# Nanobody substitutions at the surface of a VapC toxin

The target is a bacterial VapC family toxin from a type II toxin-antitoxin system.

Target sequence: MCEAKAQLSALIELLLWWLDDNPALSRAARELIAQPENTIFVSAATMWEIWLKASLGKLRLPAGFEPQLAAAGFESLPVSAAHARHIERLPWLHRDPFDRMLIAQAAVSGLTLLSANSALGAYGRMVHAV

Starting nanobody, numbered sequentially along the chain: QVQLQESGGGLVQAGGSLRLSCTVSGRIPSFSAMGWFRQAAGKGREFVAAMRWGSGYTYHTDSVKGRFTISKDSAKNTMYLQMNSLKPEDTAVYYCAHGKSFYKPGLEERYENWGQGTQVTVSS

Predicted complex (target, then binder):
Amino acid sequence: MCEAKAQLSALIELLLWWLDDNPALSRAARELIAQPENTIFVSAATMWEIWLKASLGKLRLPAGFEPQLAAAGFESLPVSAAHARHIERLPWLHRDPFDRMLIAQAAVSGLTLLSANSALGAYGRMVHAV
Amino acid sequence: QVQLQESGGGLVQAGGSLRLSCTVSGRIPSFSAMGWFRQAAGKGREFVAAMRWGSGYTYHTDSVKGRFTISKDSAKNTMYLQMNSLKPEDTAVYYCAHGKSFYKPGLEERYENWGQGTQVTVSS
């Protein structure tokens, strides 16, 4: 049995920084993603936020975004009713609905949410600031 | 498809240094992984170090950290492995490899193109 630590690919910025090879992605985050024992999940909520922002002209994706994402082979994390149900249990520490869904998913699925926003650590141990 | 060729292997005394080269034919996408693996006689192939080609970001296995350095020369389409403070335990065939993405670069199955290998022998 392979013991894999499952980690949720967090906010839209970390995913885009990794795909773009962006120096804003911290060394700590790069090392966590590189660890063979870790599995990175990309939430359907993250993909929804990306395409929503792109459709509004608020996000320009780099050339090769979709082929690069496919080549990485990250696990998909669909949004379930259990994830949605859990949102009601989250304290109101901030209001971004995509972030709240990702935090709920991390809590319900036993995953760790990687975030460049250290303020989200206030939600609990399911959030890891990088 | 990229084609890979290692060079620079040979016999060296313990404590010595050696630099391996991996010359690549074809374009290496910036998001690709370029890796070094090694295989000692009678053992499985193990990860040594890898580089994300565009940025040059590197990842090393713990046992070689501080002794081995991976680098590149983009103009020559060549990756290097500088091996210092060599030990008899470093004796192996060294392979370079190319993978489509720098996700989990220590896993052998992430790499689809491999060189033929170059022998490194470290004598005591």

All structures are modelled, and every binding outcome is a prediction drawn from them, not a measurement.

## 1. Lys100Gly, Phe102Pro, Pro105Ala

Predicted affinity rises when the starting nanobody takes Lys100Gly, Phe102Pro and Pro105Ala in CDR3. Pro102 rests against target Trp18, which Phe102 only grazes, while Gly100 loses a marginal contact with target Ala71 and Ala105 makes less contact with target Ala34.

Elsewhere, binder Phe31 gains packing against target Trp18, Leu19 and Ala72, binder Arg52 is no longer near the like-charged target Arg30, and binder Arg110 loses its hydrogen bond to the target Ala71 backbone. Better burial of the hydrophobic patch around Trp18 may explain the gain, though no single substitution can be credited. This mutant becomes the parent.

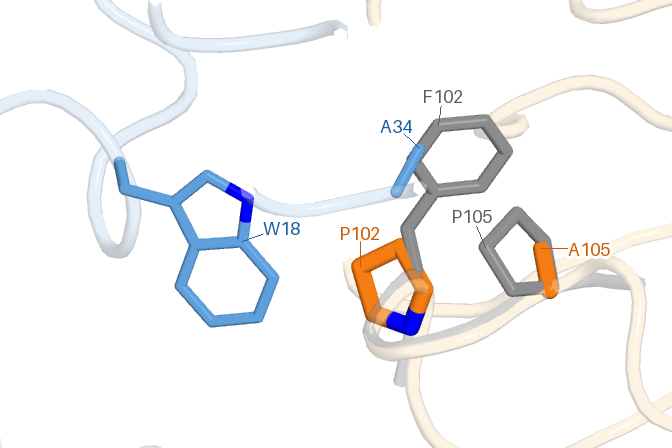
Phe102Pro and Pro105Ala beside target Trp18 and Ala34, with old side chains gray, new ones orange and target residues blue. Dashes in these pictures mark polar contacts in a single prediction; the discussion ignores those that don't recur across predictions.

## 2. Phe31Met, Arg52Tyr, Arg110Asp

The mutant carrying Phe31Met in CDR1, Arg52Tyr in CDR2 and Arg110Asp in CDR3 is predicted to bind far more weakly than the parent, which is kept. It has no reliable pose, so only the old contacts offer clues. Binder Arg52 forms a salt bridge with target Asp21 and hydrogen bonds to the target backbone at Trp18 and Leu19, a network that neutral tyrosine is unlikely to reproduce. The aromatic packing of Phe31 and the hydrogen bond from Arg110 to the target Ala72 backbone are also at risk.

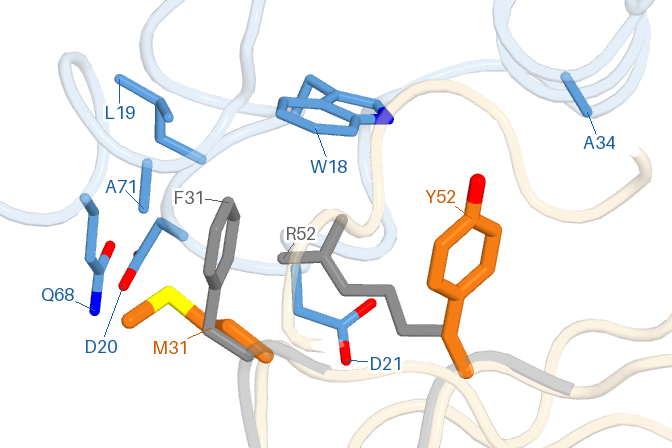
Phe31Met and Arg52Tyr, overlaid on the parent's pose, near target Trp18, Leu19, Asp21 and Gln68.

## 3. Arg52Lys, Tyr57Ser, Leu107Met

With Arg52Lys and Tyr57Ser in CDR2 and Leu107Met in CDR3, predicted affinity falls sharply, and the substitutions are dropped. In the parent, Tyr57 lies against target Arg27 and Arg30, and Leu107 against target Pro36. The new contacts are uncertain, but serine is probably too short to replace the ring, and lysine keeps arginine's charge without its branched array of hydrogen bond donors.

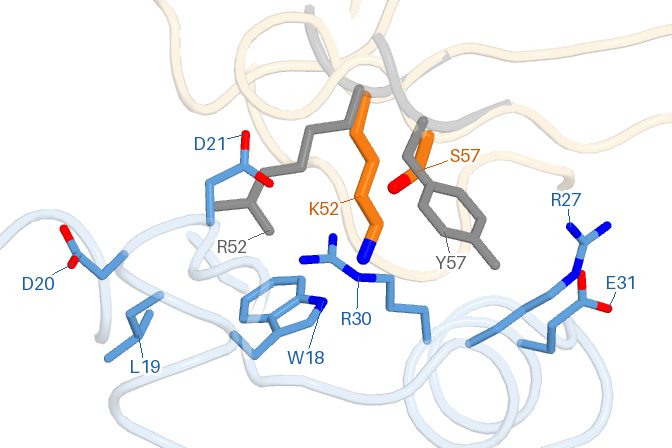
Arg52Lys and Tyr57Ser, overlaid on the parent's pose, near target Asp21, Arg27 and Arg30.

## 4. Arg52Lys, Ser101Thr, Tyr103Leu

Combining Arg52Lys with Ser101Thr and Tyr103Leu in CDR3 is predicted to be very harmful, giving no dependable pose, and the parent stays. Its Ser101 touches target Ala72 and hydrogen bonds to that residue's backbone. Its Tyr103 nestles among target Trp18, Ile33, Ile40, Ala72, Gly73 and Phe74 and hydrogen bonds to the Ile40 backbone. Leucine lacks both ring and hydroxyl and may fill this pocket poorly, although the other substitutions could matter as much.

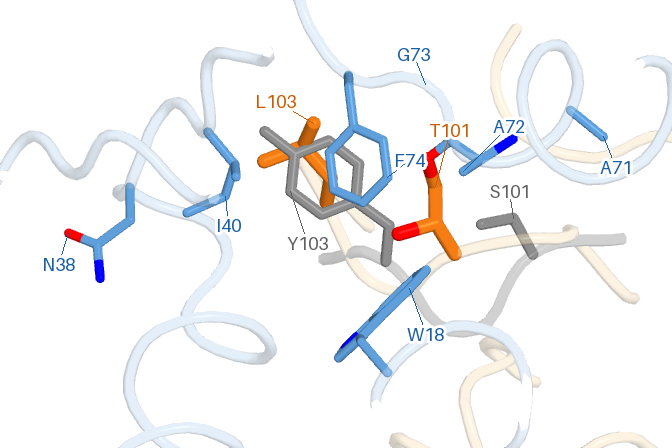
Tyr103Leu and Ser101Thr among target Trp18, Ile40, Ala72 and Phe74.

## 5. Arg52Tyr, Lys104Val, Arg110Trp

Arg52Tyr with the CDR3 substitutions Lys104Val and Arg110Trp greatly underperforms in silico and is set aside. Each replaced side chain hydrogen bonds to the target backbone: Arg52 at Trp18 and Leu19, Lys104 at Asn38, and Arg110 at Ala72. The mutant cannot be placed reliably, perhaps because these flexible, positive donors suit exposed carbonyls better than their neutral replacements do.

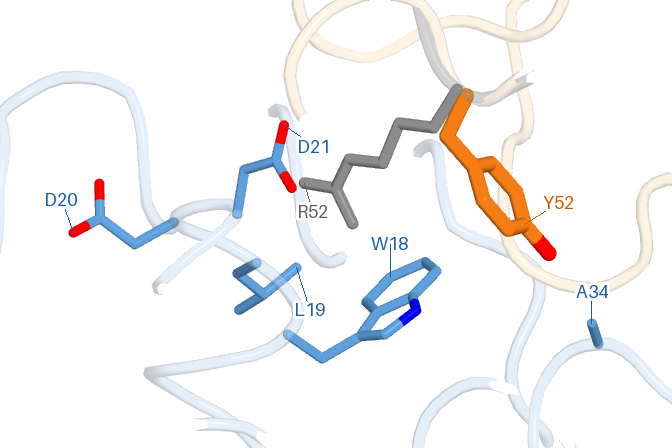
Arg52Tyr, overlaid on the parent's pose, near target Trp18, Leu19 and Asp21.

## 6. Phe31Val, Gly54Asn, Tyr103Phe

Predicted affinity falls steeply with Phe31Val, Gly54Asn and Tyr103Phe, so the parent is retained. The mutant's position on the target is unresolved. Phenylalanine keeps the ring of Tyr103 but removes the hydroxyl that likely bonds to target Ile40. Valine offers less hydrophobic surface than Phe31, and asparagine adds bulk in CDR2 where Gly54 skims target Asp21. Any of these could contribute.

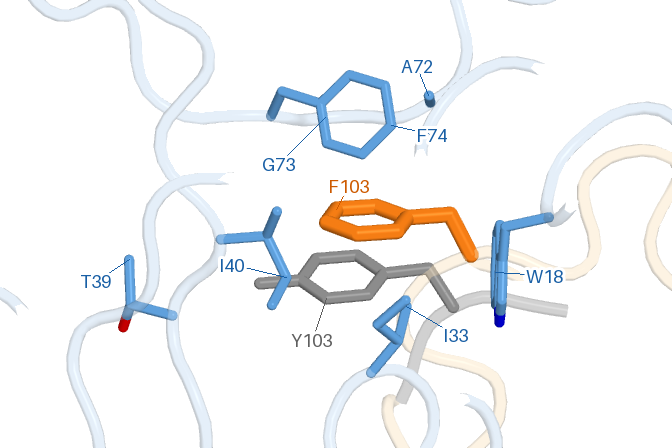
Tyr103Phe among target Trp18, Ile33, Ile40 and Phe74.

## 7. Gly106Leu, Leu107Tyr, Glu108Pro

The mutant carrying Gly106Leu, Leu107Tyr and Glu108Pro in CDR3 is predicted to bind more tightly and becomes the parent. Whereas Gly106 only brushes target Pro36, Leu106 covers target Ala34 and Pro36 and forms a backbone-to-backbone hydrogen bond with Ala34. Tyr107 keeps the contact with Pro36, and position 108 still has no steady partner.

Binder Lys104 and Ala105 gain backbone-to-backbone hydrogen bonds with target Ile33 and Ala34, respectively, and binder Tyr59 reaches target Glu31. Lys104 gives up its bond to target Asn38, and Tyr103 its packing against Ile33. The gain plausibly comes from CDR3 settling onto the end of a target helix, where backbone carbonyls are typically available.

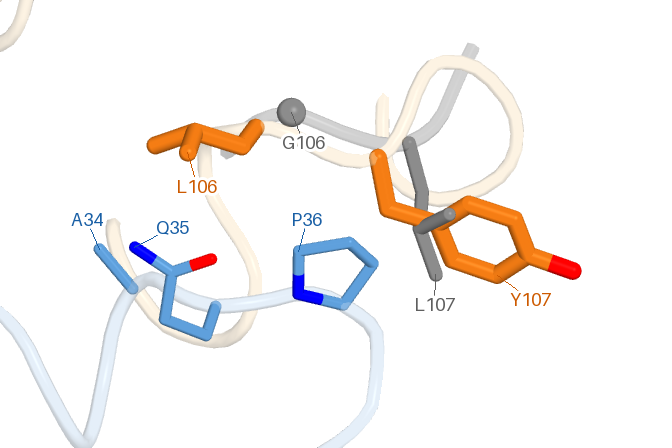
Gly106Leu and Leu107Tyr beside target Ala34, Gln35 and Pro36.

## 8. Tyr59Leu, Gly100Ser, Pro102Leu

Tyr59Leu in CDR2, with Gly100Ser and Pro102Leu in CDR3, is predicted to bind far worse and is not kept. The parent's Tyr59 leans on target Glu31 and Ala34, and its Pro102 on target Trp18, while Gly100 has no lasting contact. No trustworthy pose emerges, but replacing glycine and proline could reshape CDR3, and leucine may not span the surface that Tyr59 covers.

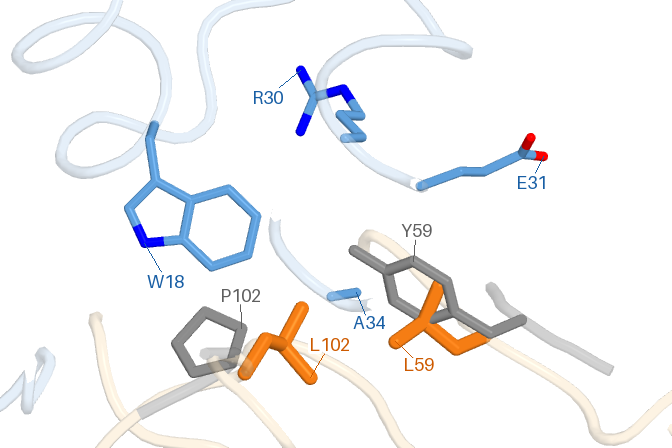
Tyr59Leu and Pro102Leu near target Trp18, Glu31 and Ala34.

## 9. Pro29Ser, Gly99Ser, Tyr107Asn

With Pro29Ser in CDR1 and Gly99Ser and Tyr107Asn in CDR3, the mutant outperforms the parent in silico and replaces it. Positions 29 and 99 have no steady target contact before or after, and Asn107 meets target Pro36 as Tyr107 does. The contacts do not explain the improvement.

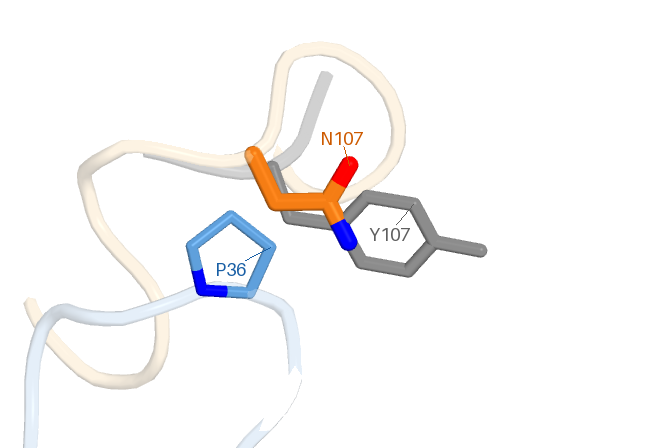
Tyr107Asn beside target Pro36.

## 10. Gly54Arg, Tyr57Ser, Asn107Met

Together, Gly54Arg, Tyr57Ser and Asn107Met are predicted to be strongly harmful, and the parent stands. The original residues lie by target Asp21, Arg30 and Pro36, respectively, and the new arrangement is uncertain. Arginine might pair with Asp21, but it could also crowd a turn suited to glycine, while serine removes the ring that rests on Arg30.

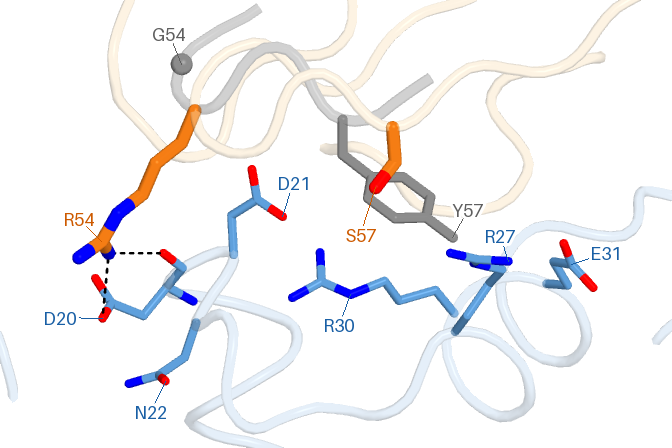
Gly54Arg and Tyr57Ser near target Asp21, Arg27 and Arg30.

## 11. Tyr59Ile, Pro102Gly, Leu106Lys

The Tyr59Ile, Pro102Gly and Leu106Lys mutant is predicted to bind much more weakly and is discarded. Although it has no well-defined pose, lost packing is a reasonable inference. Glycine removes the ring that meets target Trp18, isoleucine shortens the reach toward target Glu31, and lysine brings charge to the nonpolar surface of target Ala34 and Pro36.

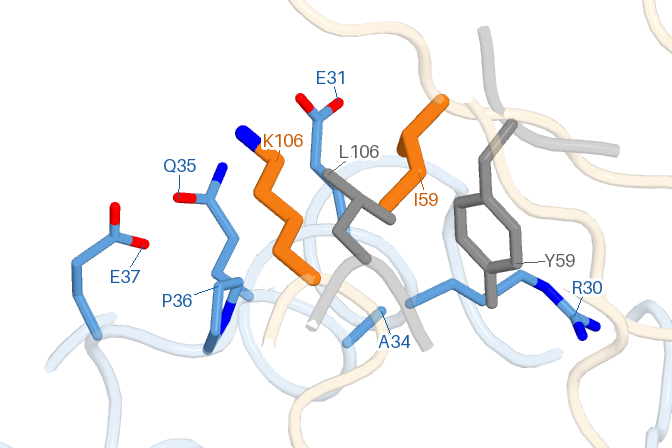
Leu106Lys and Tyr59Ile near target Glu31, Ala34 and Pro36.

## 12. Ser55Thr, Tyr57Lys, Tyr59Phe

When CDR2 takes Ser55Thr, Tyr57Lys and Tyr59Phe, predicted affinity falls far below that of the parent, which remains. The mutant's contacts cannot be assigned. Threonine's extra methyl could disturb the hydrogen bonds from Ser55 to target Asp21, and Lys57 may be repelled by target Arg30. Phe59 also lacks the hydroxyl of the tyrosine that lies against target Glu31.

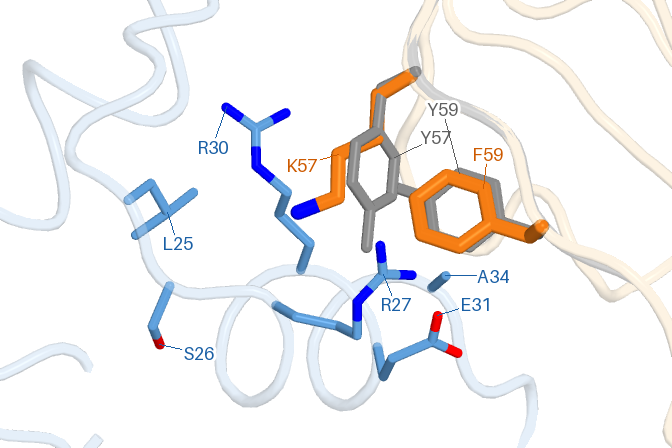
Tyr57Lys and Tyr59Phe, overlaid on the parent's pose, near target Arg27, Arg30, Glu31 and Ala34.

## 13. Gly54Ser, Tyr57Ile, Tyr59Arg

The combination of Gly54Ser, Tyr57Ile and Tyr59Arg underperforms in silico by a wide margin and is not carried forward. It adds a side chain near target Asp21 and removes the tyrosines lining the target helix at Arg30, Glu31 and Ala34. Flat rings may suit that helix better, though the lack of a credible pose leaves this tentative.

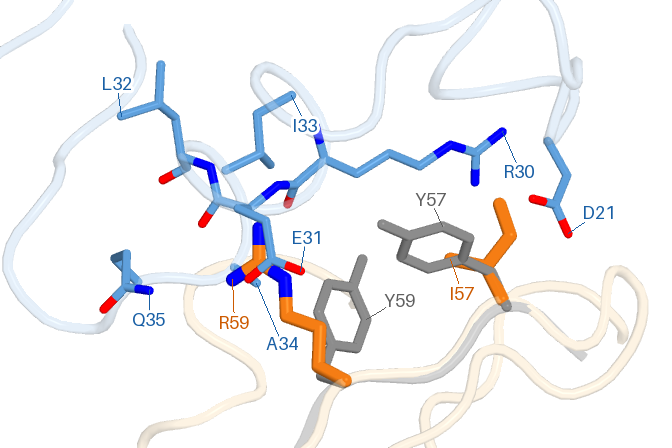
Tyr59Arg and Tyr57Ile, overlaid on the parent's pose, near target Arg30, Glu31 and Ala34.

## 14. Arg52Ile, Tyr57Ser, Asn107Asp

With Arg52Ile, Tyr57Ser and Asn107Asp, the nanobody is predicted to bind far worse, leaving the parent in place. Ile52 still touches target Asp21 but loses the salt bridge and the hydrogen bonds to target Trp18 and Leu19. Ser57 scarcely reaches target Arg30, binder Phe31 loses target Ala72, and Asp107 stays on target Pro36. The losses in CDR2 seem the likeliest cause, suggesting that packing alone cannot replace arginine's polar network.

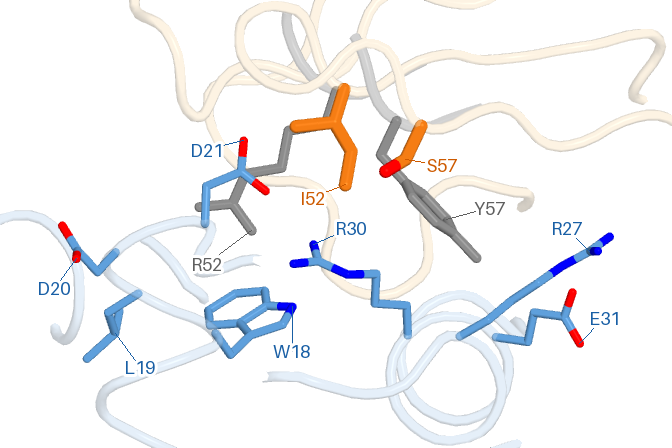
Arg52Ile and Tyr57Ser near target Trp18, Leu19, Asp21 and Arg30.

## 15. Ser55Asp, Tyr57Lys, Tyr103Met

Ser55Asp, Tyr57Lys and Tyr103Met are jointly predicted to be highly harmful and are rejected. The pose is undetermined, but the parent's geometry suggests repulsion between Asp55 and target Asp21, and between Lys57 and target Arg30. Methionine also lacks the ring and hydroxyl that Tyr103 brings to the pocket at target Ile40.

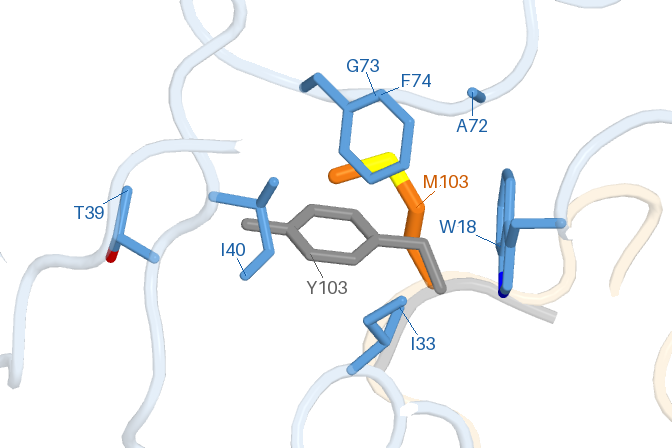
Tyr103Met, overlaid on the parent's pose, among target Trp18, Ile40 and Phe74.

## 16. Phe31Arg, Tyr57Phe, Asn107Leu

Predicted affinity falls greatly with Phe31Arg, Tyr57Phe and Asn107Leu, and the parent is kept. Arg31 retains contact with target Gln68 but loses Trp18, Leu19 and Ala72. Binder Tyr59 also loses target Glu31, and binder Tyr103 loses target Ala72. Because Phe57 lies against target Arg27 and Arg30 and Leu107 still meets target Pro36, the charged side chain at the hydrophobic patch is the likeliest cause, though it is not tested alone.

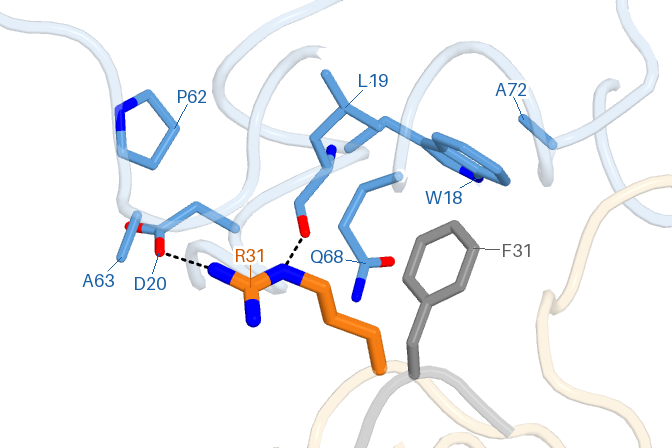
Phe31Arg near target Trp18, Leu19, Gln68 and Ala72.

## The final design and the target's preferences

Mutant 9 is the best overall and is predicted to bind far more tightly than the starting nanobody. It carries Pro29Ser, Gly99Ser, Lys100Gly, Phe102Pro, Pro105Ala, Gly106Leu, Leu107Asn and Glu108Pro.

Final sequence: QVQLQESGGGLVQAGGSLRLSCTVSGRISSFSAMGWFRQAAGKGREFVAAMRWGSGYTYHTDSVKGRFTISKDSAKNTMYLQMNSLKPEDTAVYYCAHSGSPYKALNPERYENWGQGTQVTVSS

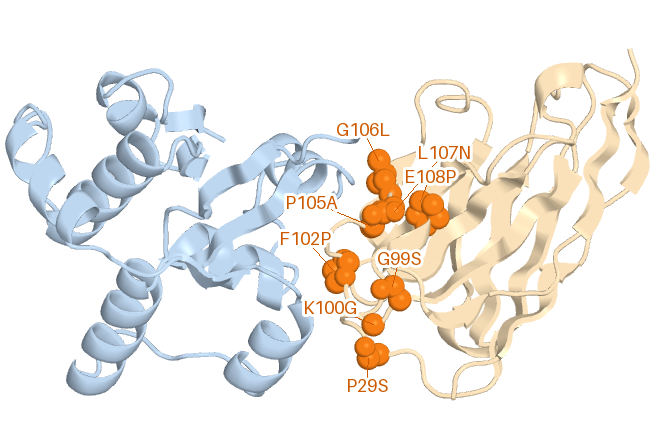
The final complex, with the target pale blue, the binder pale orange and side chains that differ from the start as orange spheres.

Because every mutant combines substitutions, preferences at single positions are inferred. The predictions favor covering the hydrophobic surface around target Trp18 with rings: Phe31, Pro102 and Tyr103, the last also hydrogen bonding to the target Ile40 backbone. In CDR2, they favor Arg52 and Ser55 as polar partners for target Asp21, glycine at position 54, and tyrosines at 57 and 59 along the target helix from Arg30 to Ala34. At that helix's end, they favor backbone hydrogen bonds from binder residues 104 to 106, with nonpolar Leu106 over target Ala34 and Pro36. Binder position 107 appears more permissive, reaching Pro36 with varied side chains.

The predictions disfavor replacing Arg52, trimming the aromatic side chains at 31, 57, 59 and 103, putting charge on the hydrophobic patches, and setting like charges beside target Asp21 or Arg30.